Design review of an antibody Fv against Bacillus subtilis YhaI

The site on YhaI, an uncharacterized protein, mixes nonpolar side chains with many acidic groups and some lysines on a largely helical surface. A binder has to cover the nonpolar parts while leaving each charge with a partner or with access to water.

Target sequence: MDSMDHRIERLEYYIQLLVKTVDMDRYPFYALLIDKGLSKEEGEAVMRICDELSEELATQKAQGFVTFDKLLALFAGQLNEKLDVHETIFALYEQGLYQELMEVFIDIMKHFD

Starting Fv, the first lead: VH: QVQLQESGPGLVKPSETLSLTCTVSGFPIEFQSGHWVRQAPGKGLEWLGVIGSNGETEYNTPFTSRLTISVDTSKNQFSLKLSSVTAADTAVYYCARRLPSGTLHWGQGTLVTVSS VL: EIVLTQSPDFQSVTPKEKVTITCRASQSVGYRLHWYQQKPDQSPKLLIKHAFLRASGIPSRFSGSGSGTDFTLTINSLEAEDAATYYCQQSYSYPLTFGQGTKLEIK

A model of the two together, with the target as the first chain:
């Protein structure tokens, strides 16, 4: 029977071994979650927000919408407070996650600054 | 809060090896790349090289024969060695980590003077 | 290697005027272009990330624009504390590279 401390130490070692095989500069969203200390539940919630908004984007495009400012506002309003909205959008985009949604968000952000 | 601090001798003799260590607190360095950048007095920023989270290194072309960057994850440190130094290597040396945005989080910087 | 060329190298500027600094990349870097401010005896300070996003705590008089190869940092209504050297940096590929710097002085 392993103690909780021994199990944690073993898992940390396994993570260290795995990280040696990965260039984290290629995974800016995962790096952001680690840097900001998000839990599993918090990280999964970010992904669910993106899943839901990506489905809504597809629906609105099919309905003939051409502007999507409300989707960005919904993303910003639902995003975990540990994360900066703009930083998270670029991290997702540069990692290749939710590409269509993130391209829409970046285009909107460009016109506000 | 993550902090980076350079340490090492501030005076190095010509032809010897400049050796610096960057100590990172508040974040495990195996998840980030470690960078060295220098700035000669009155000059611009010069990127020297990187050790990636996976231990791979890349050096700026002028330094490939003289530069070694290494990491000690057990101490949360990464290090610079620049061999065969001359007065032209006198500079403020910064360590830095690459943030997820691709921007750098800089250390305080340490002046290294190369003089007899 | 991606070469970043800034313009101008130096500018002497009257307070409250608009200042424009450019950075040209030798190949496209998309939005992976960042701006730093450096004052004497200090580490570089992040101003703008991803071409146009102000870093936390940066005054609204600083703005950035551009994508691909041509980028601009603008200081609207220059203040005395903005006297510094400004650098662009790309994060598109290794080696990371910096522009040669633009020094602003106050008249």

Numbering runs sequentially along each chain rather than by an antibody scheme. All structures and binding effects here are computed, so experiments might show something different.

The first design makes two edits, F to D at heavy-chain position 27 and Y to H at light-chain position 94. F27 rests on target I34 and D35, and Y94 hydrogen-bonds to target D25. The pair is probably inferior by the score. D27 sits near target D35, suggesting repulsion, and H94 hardly reaches D25, so either edit could be responsible.

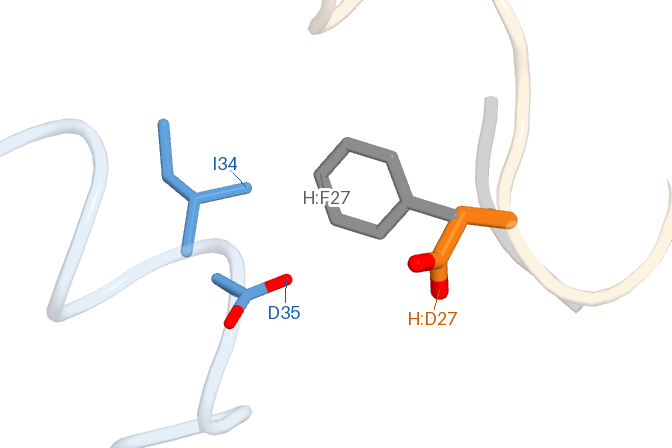
Heavy-chain F to D at position 27 beside target I34 and D35, with the old side chain gray, the new orange and the target blue. Only one of the repeated predictions is pictured each time, with dashes for its possible hydrogen bonds; the text goes by what most predictions agree on, which may be fewer bonds.

The next design combines R to K at heavy-chain position 97 with L to F at light-chain position 53. R97 pairs with target D35, while L53 touches target H86, F90 and M109. Predicted affinity is about unchanged. K97 has no stable contact and F53 keeps H86 and F90, so the salt bridge and the M109 contact may be dispensable.

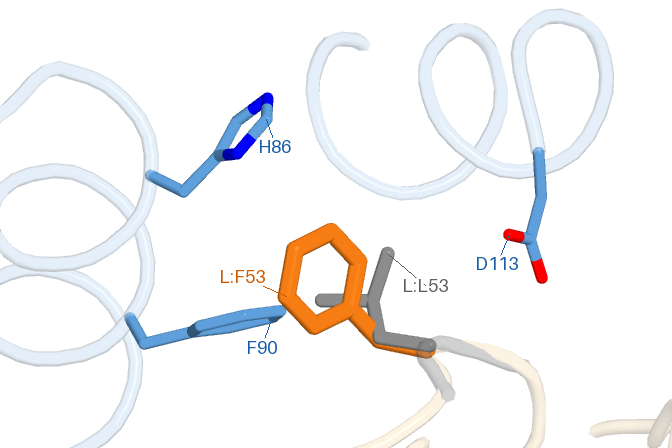
Light-chain L to F at position 53, old binder overlaid on the new pose, with target H86, F90 and D113.

F to Y at heavy-chain position 31 adds a hydroxyl to a ring lying against target I15, V19 and I34. Predicted affinity falls. Y31 retains only V19, likely because this nonpolar patch accommodates a hydroxyl poorly.

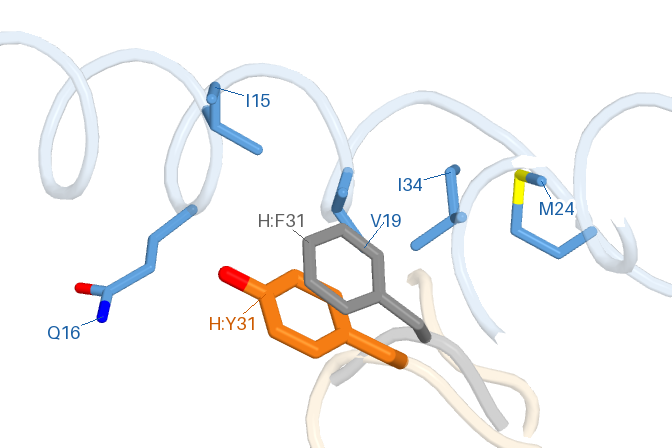
Heavy-chain F to Y at position 31 with target I15, V19 and I34.

F to I at the same heavy-chain position 31 comes with F to E at light-chain position 52, whose ring covers target F90, M109 and K110. This design is expected to be a far weaker binder. No reliable pose emerges, so losing aromatic packing on two patches is only a plausible explanation.

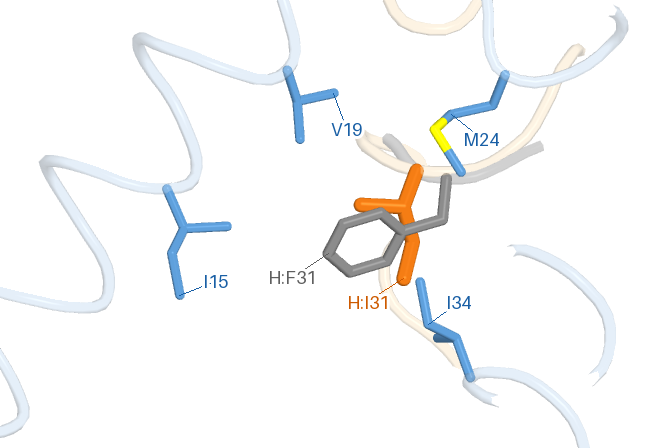
Heavy-chain F to I at position 31 with target I15, V19 and I34.

Another design pairs P to E at heavy-chain position 100 with R to M at light-chain position 32. P100 nestles against target P28, A31 and L32, and R32 forms a salt bridge with target E94. The combination is predicted to be deleterious. E100 approaches target D35 and E87, which probably repel it, though M32 also gives up the salt bridge while still touching E94.

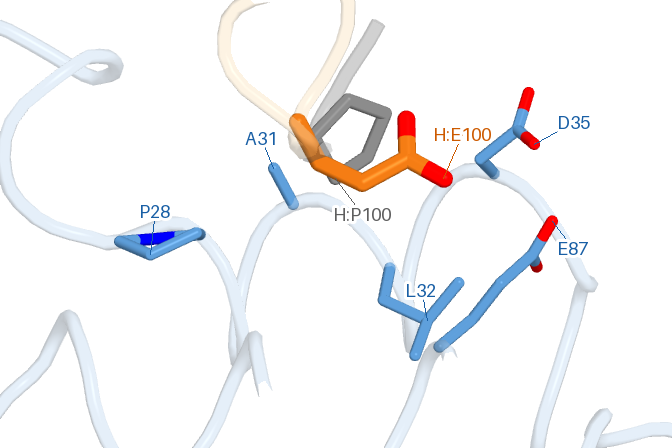
Heavy-chain P to E at position 100 with target P28, L32, D35 and E87.

In the light chain, H to F at position 50 accompanies R to W at position 54. H50 touches target F90 and hydrogen-bonds to E94, while R54 pairs with target D113. Predicted affinity falls sharply. The pose is too uncertain to interpret, although both edits trade a partner for a target acid for hydrophobic bulk.

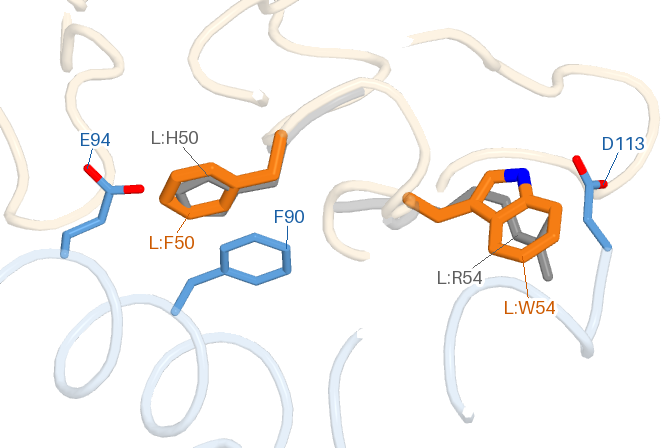
Light-chain H to F at position 50 and R to W at position 54 with target F90, E94 and D113.

L to T at light-chain position 53 puts a smaller, polar residue where leucine meets target H86, F90 and M109. The design is slightly superior by the score and becomes the current lead. T53 touches only H86 but hydrogen-bonds to it, which may outweigh the lost packing.

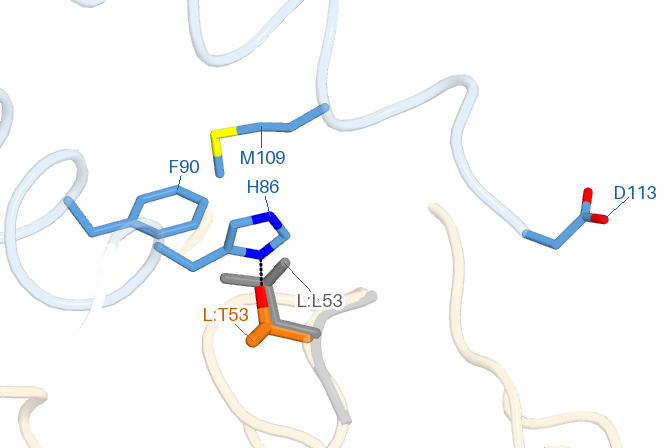
Light-chain L to T at position 53 with target H86, F90 and M109.

H to D at light-chain position 50 replaces the histidine that contacts target F90 and E94. A weaker binder is expected. D50 still touches F90, but the hydrogen bond to E94 disappears, as does the light-chain R32 salt bridge to it. An acid appears ill suited beside this glutamate.

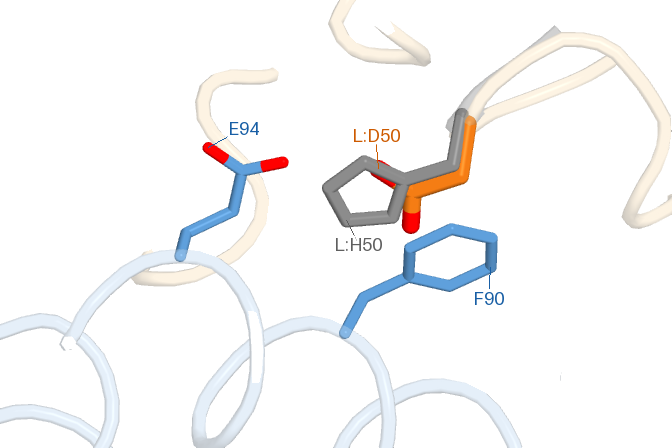
Light-chain H to D at position 50 with target F90 and E94.

P to G at heavy-chain position 28 alters a CDR-H1 residue with no lasting target contact. The edit is predicted to be neutral. Glycine makes no contact either, and hydrogen bonds gained elsewhere bring no evident benefit.

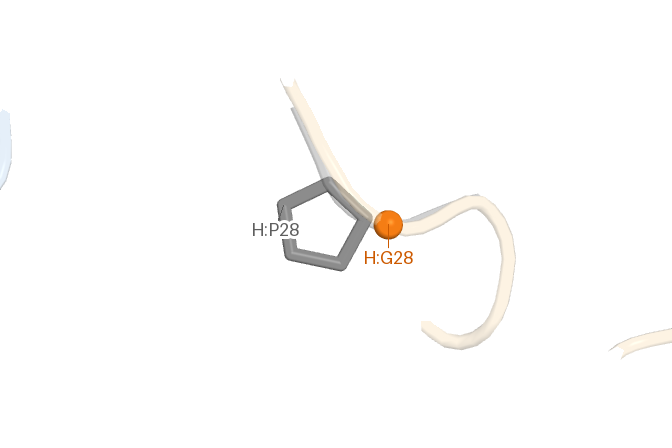
Heavy-chain P to G at position 28, with no target residue near enough to draw.

F to I at light-chain position 52 exchanges the ring on target F90, M109 and K110 for a branched side chain. Predicted affinity falls. I52 reaches the same residues, so the contacts alone do not explain this, but a broad ring may fit them better.

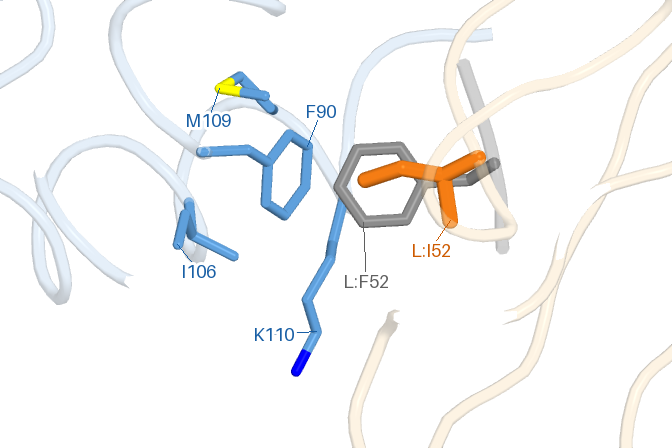
Light-chain F to I at position 52 with target F90, M109 and K110.

R to L at light-chain position 54 removes an arginine that only grazes target D113 in the current lead. Predicted affinity holds about level. L54 makes no stable contact, suggesting that the arginine contributes little here.

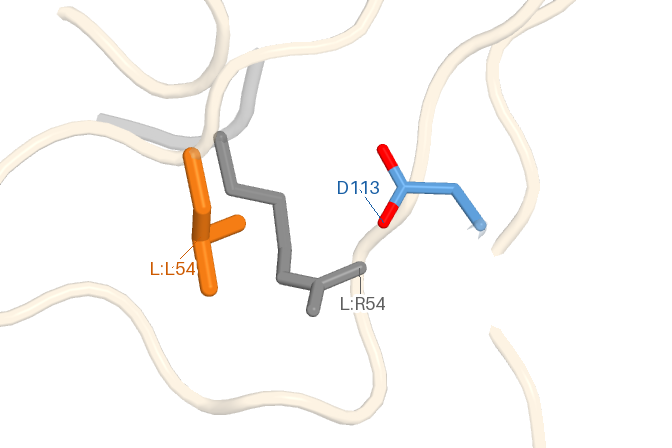
Light-chain R to L at position 54 with target D113.

Two heavy-chain edits follow, Q to R at position 32 and G to E at position 55, where neither original residue steadily touches the target. Predicted affinity rises greatly, and both edits enter the current lead. R32 lies against target A31, hydrogen-bonds to its backbone and forms a salt bridge with D35, while E55 pairs with target K20. Complementary charge likely helps, though this design cannot apportion the gain.

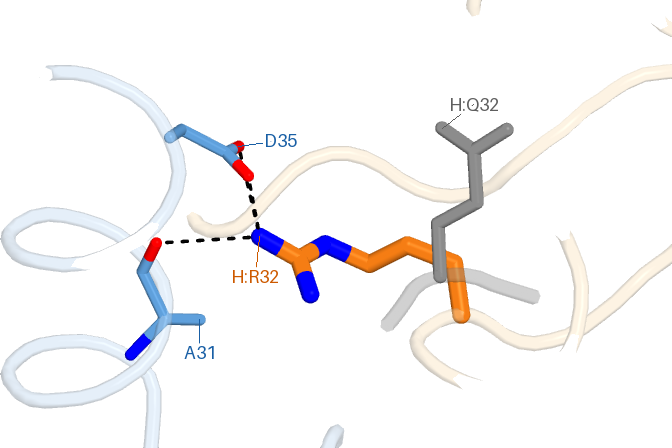
Heavy-chain Q to R at position 32 with target A31 and D35.

The heavy chain next takes E to I at position 30 and E to G at position 55. E30 brushes target Q16 and V19, and E55 pairs with target K20. Together they are predicted to be neutral, so the lead keeps both glutamates. I30 remains peripheral and the K20 bridge is gone, which points to heavy-chain R32 as the main source of the preceding gain, unless I30 masks a loss.

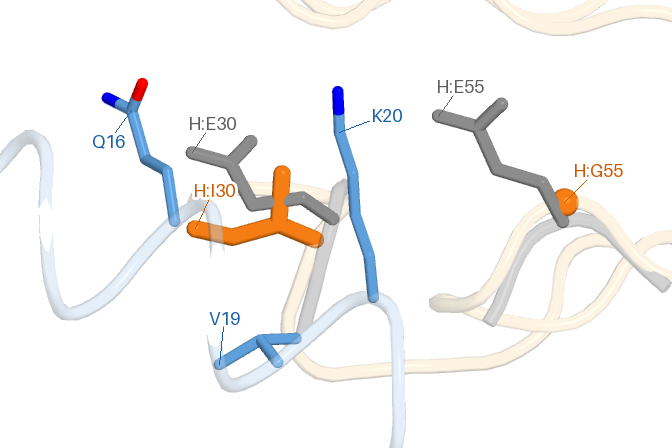
Heavy-chain E to I at position 30 and E to G at position 55 with target Q16, V19 and K20.

P to L at heavy-chain position 100 is tried with Y to F at light-chain position 31. P100 sits on target P28 and A31, while Y31 contacts target F90, I106 and K110 and hydrogen-bonds to the lysine. The design is far inferior by the score. Light-chain F31 keeps the packing without the bond, L100 contacts A31 and L32, and heavy-chain R32 loses its hold on A31. The missing hydroxyl, the bulkier leucine or both may be at fault.

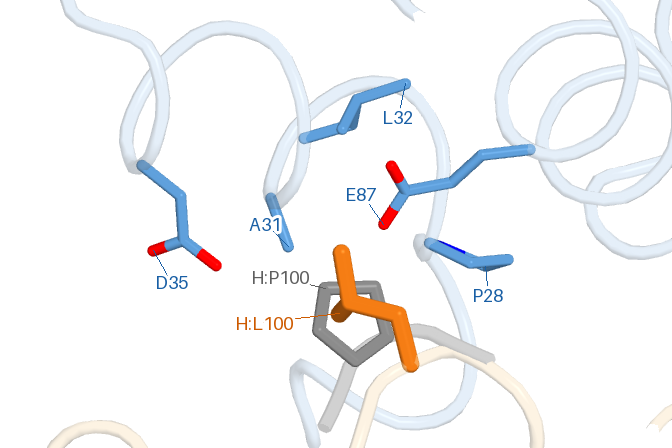
Heavy-chain P to L at position 100 with target P28, A31 and L32.

A light-chain design joins H to L at position 50 with F to N at position 52. H50 engages target F90 and E94, and F52 covers target H86, F90, M109 and K110. Predicted affinity falls. In a shifted pose, L50 meets target F90, Y93 and I106, while N52 bonds to the I106 backbone. These contacts apparently cannot replace the ring packing and the E94 hydrogen bond.

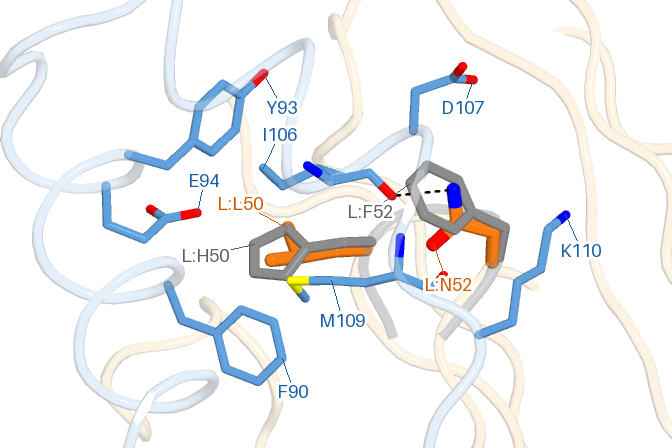
Light-chain H to L at position 50 and F to N at position 52, old binder overlaid on the new pose, with target F90, E94 and I106.

G to S at heavy-chain position 52 adds a side chain where glycine has no stable contact. The predicted effect is neutral. S52 scarcely reaches target D23. Heavy-chain R97 regains its bridge to target D35 as E55 loses its own to target K20, changes that may cancel or matter little.

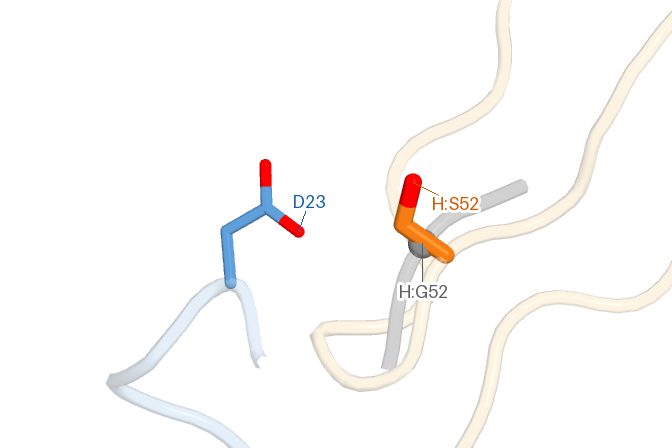
Heavy-chain G to S at position 52 with target D23.

E to Q at heavy-chain position 30 and R to Q at light-chain position 32 each remove a charge. E30 skims target Q16 and V19, and light-chain R32 pairs with target E94. The design is predicted to be slightly beneficial and becomes the current lead. Q30 settles against Q16, and Q32 still touches E94, so that salt bridge seems unnecessary. Neither edit can be credited alone.

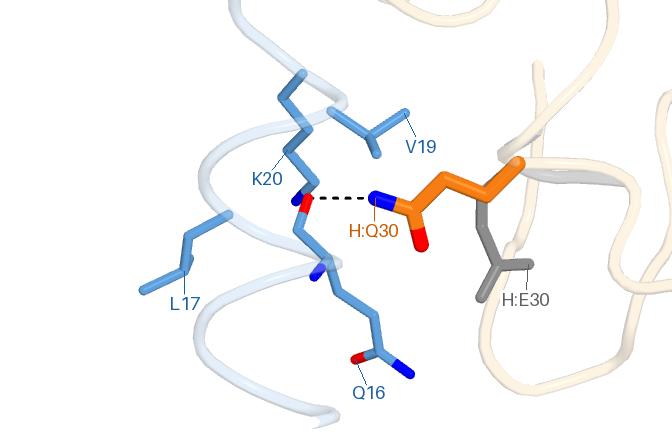
Heavy-chain E to Q at position 30 with target Q16 and V19.

S to N at heavy-chain position 53 enlarges a residue that touches target M24 and hydrogen-bonds to the backbone of V22 and M24. Predicted affinity barely moves. N53 keeps these contacts and adds packing and a backbone bond at target V19, perhaps offset by the cost of desolvating an amide.

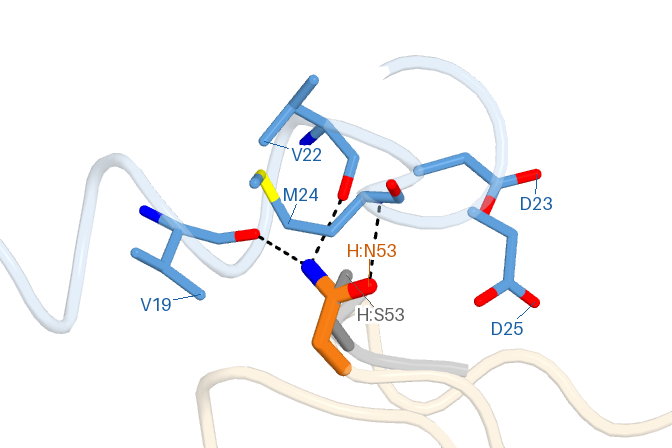
Heavy-chain S to N at position 53 with target V19, V22 and M24.

Q to L at heavy-chain position 30 makes the residue beside target Q16 nonpolar. A slightly weaker binder is expected. L30 touches both Q16 and V19, and nearby heavy-chain rings gain packing, so the contacts do not account for the decline.

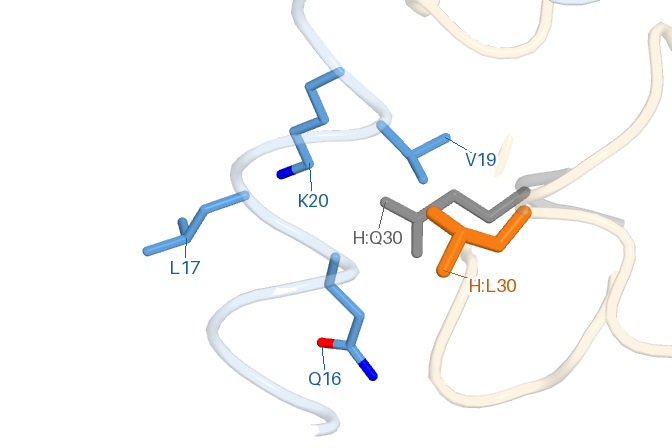
Heavy-chain Q to L at position 30 with target Q16 and V19.

The best design overall is the lead with both new glutamines. It carries heavy-chain Q30, R32 and E55 with light-chain Q32 and T53, has a confidently modelled interface, and is expected to be a far stronger binder than the starting Fv.

Final sequence: VH: QVQLQESGPGLVKPSETLSLTCTVSGFPIQFRSGHWVRQAPGKGLEWLGVIGSNEETEYNTPFTSRLTISVDTSKNQFSLKLSSVTAADTAVYYCARRLPSGTLHWGQGTLVTVSS VL: EIVLTQSPDFQSVTPKEKVTITCRASQSVGYQLHWYQQKPDQSPKLLIKHAFTRASGIPSRFSGSGSGTDFTLTINSLEAEDAATYYCQQSYSYPLTFGQGTKLEIK

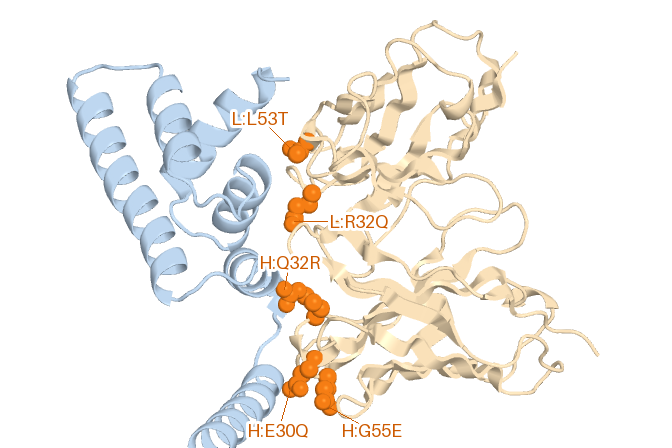
The final complex, target pale blue and binder pale orange, with side chains that differ from the start as orange spheres.

The predictions favor an arginine at heavy-chain position 32, reaching target D35 and the A31 backbone, with weaker support for heavy-chain E55 opposite target K20. They also favor phenylalanine on two largely nonpolar patches: heavy-chain position 31 on target I15 and V19, and light-chain position 52 on target F90 and M109. Even tyrosine at the former or isoleucine at the latter lowers predicted affinity.

Around these anchors, the favored design keeps light-chain H50 bonded to target E94, light-chain Y31 bonded to target K110, and a compact heavy-chain P100 against target P28 and A31, although the last two are tested only in paired edits. Target D25 is held by heavy-chain S33 and R98, both untested, and by light-chain Y94. Neutral polar side chains are mildly preferred at light-chain position 53 and heavy-chain position 30. The predictions argue against placing acids near target D35, E87 or E94, and against assuming that an extra contact makes a better design.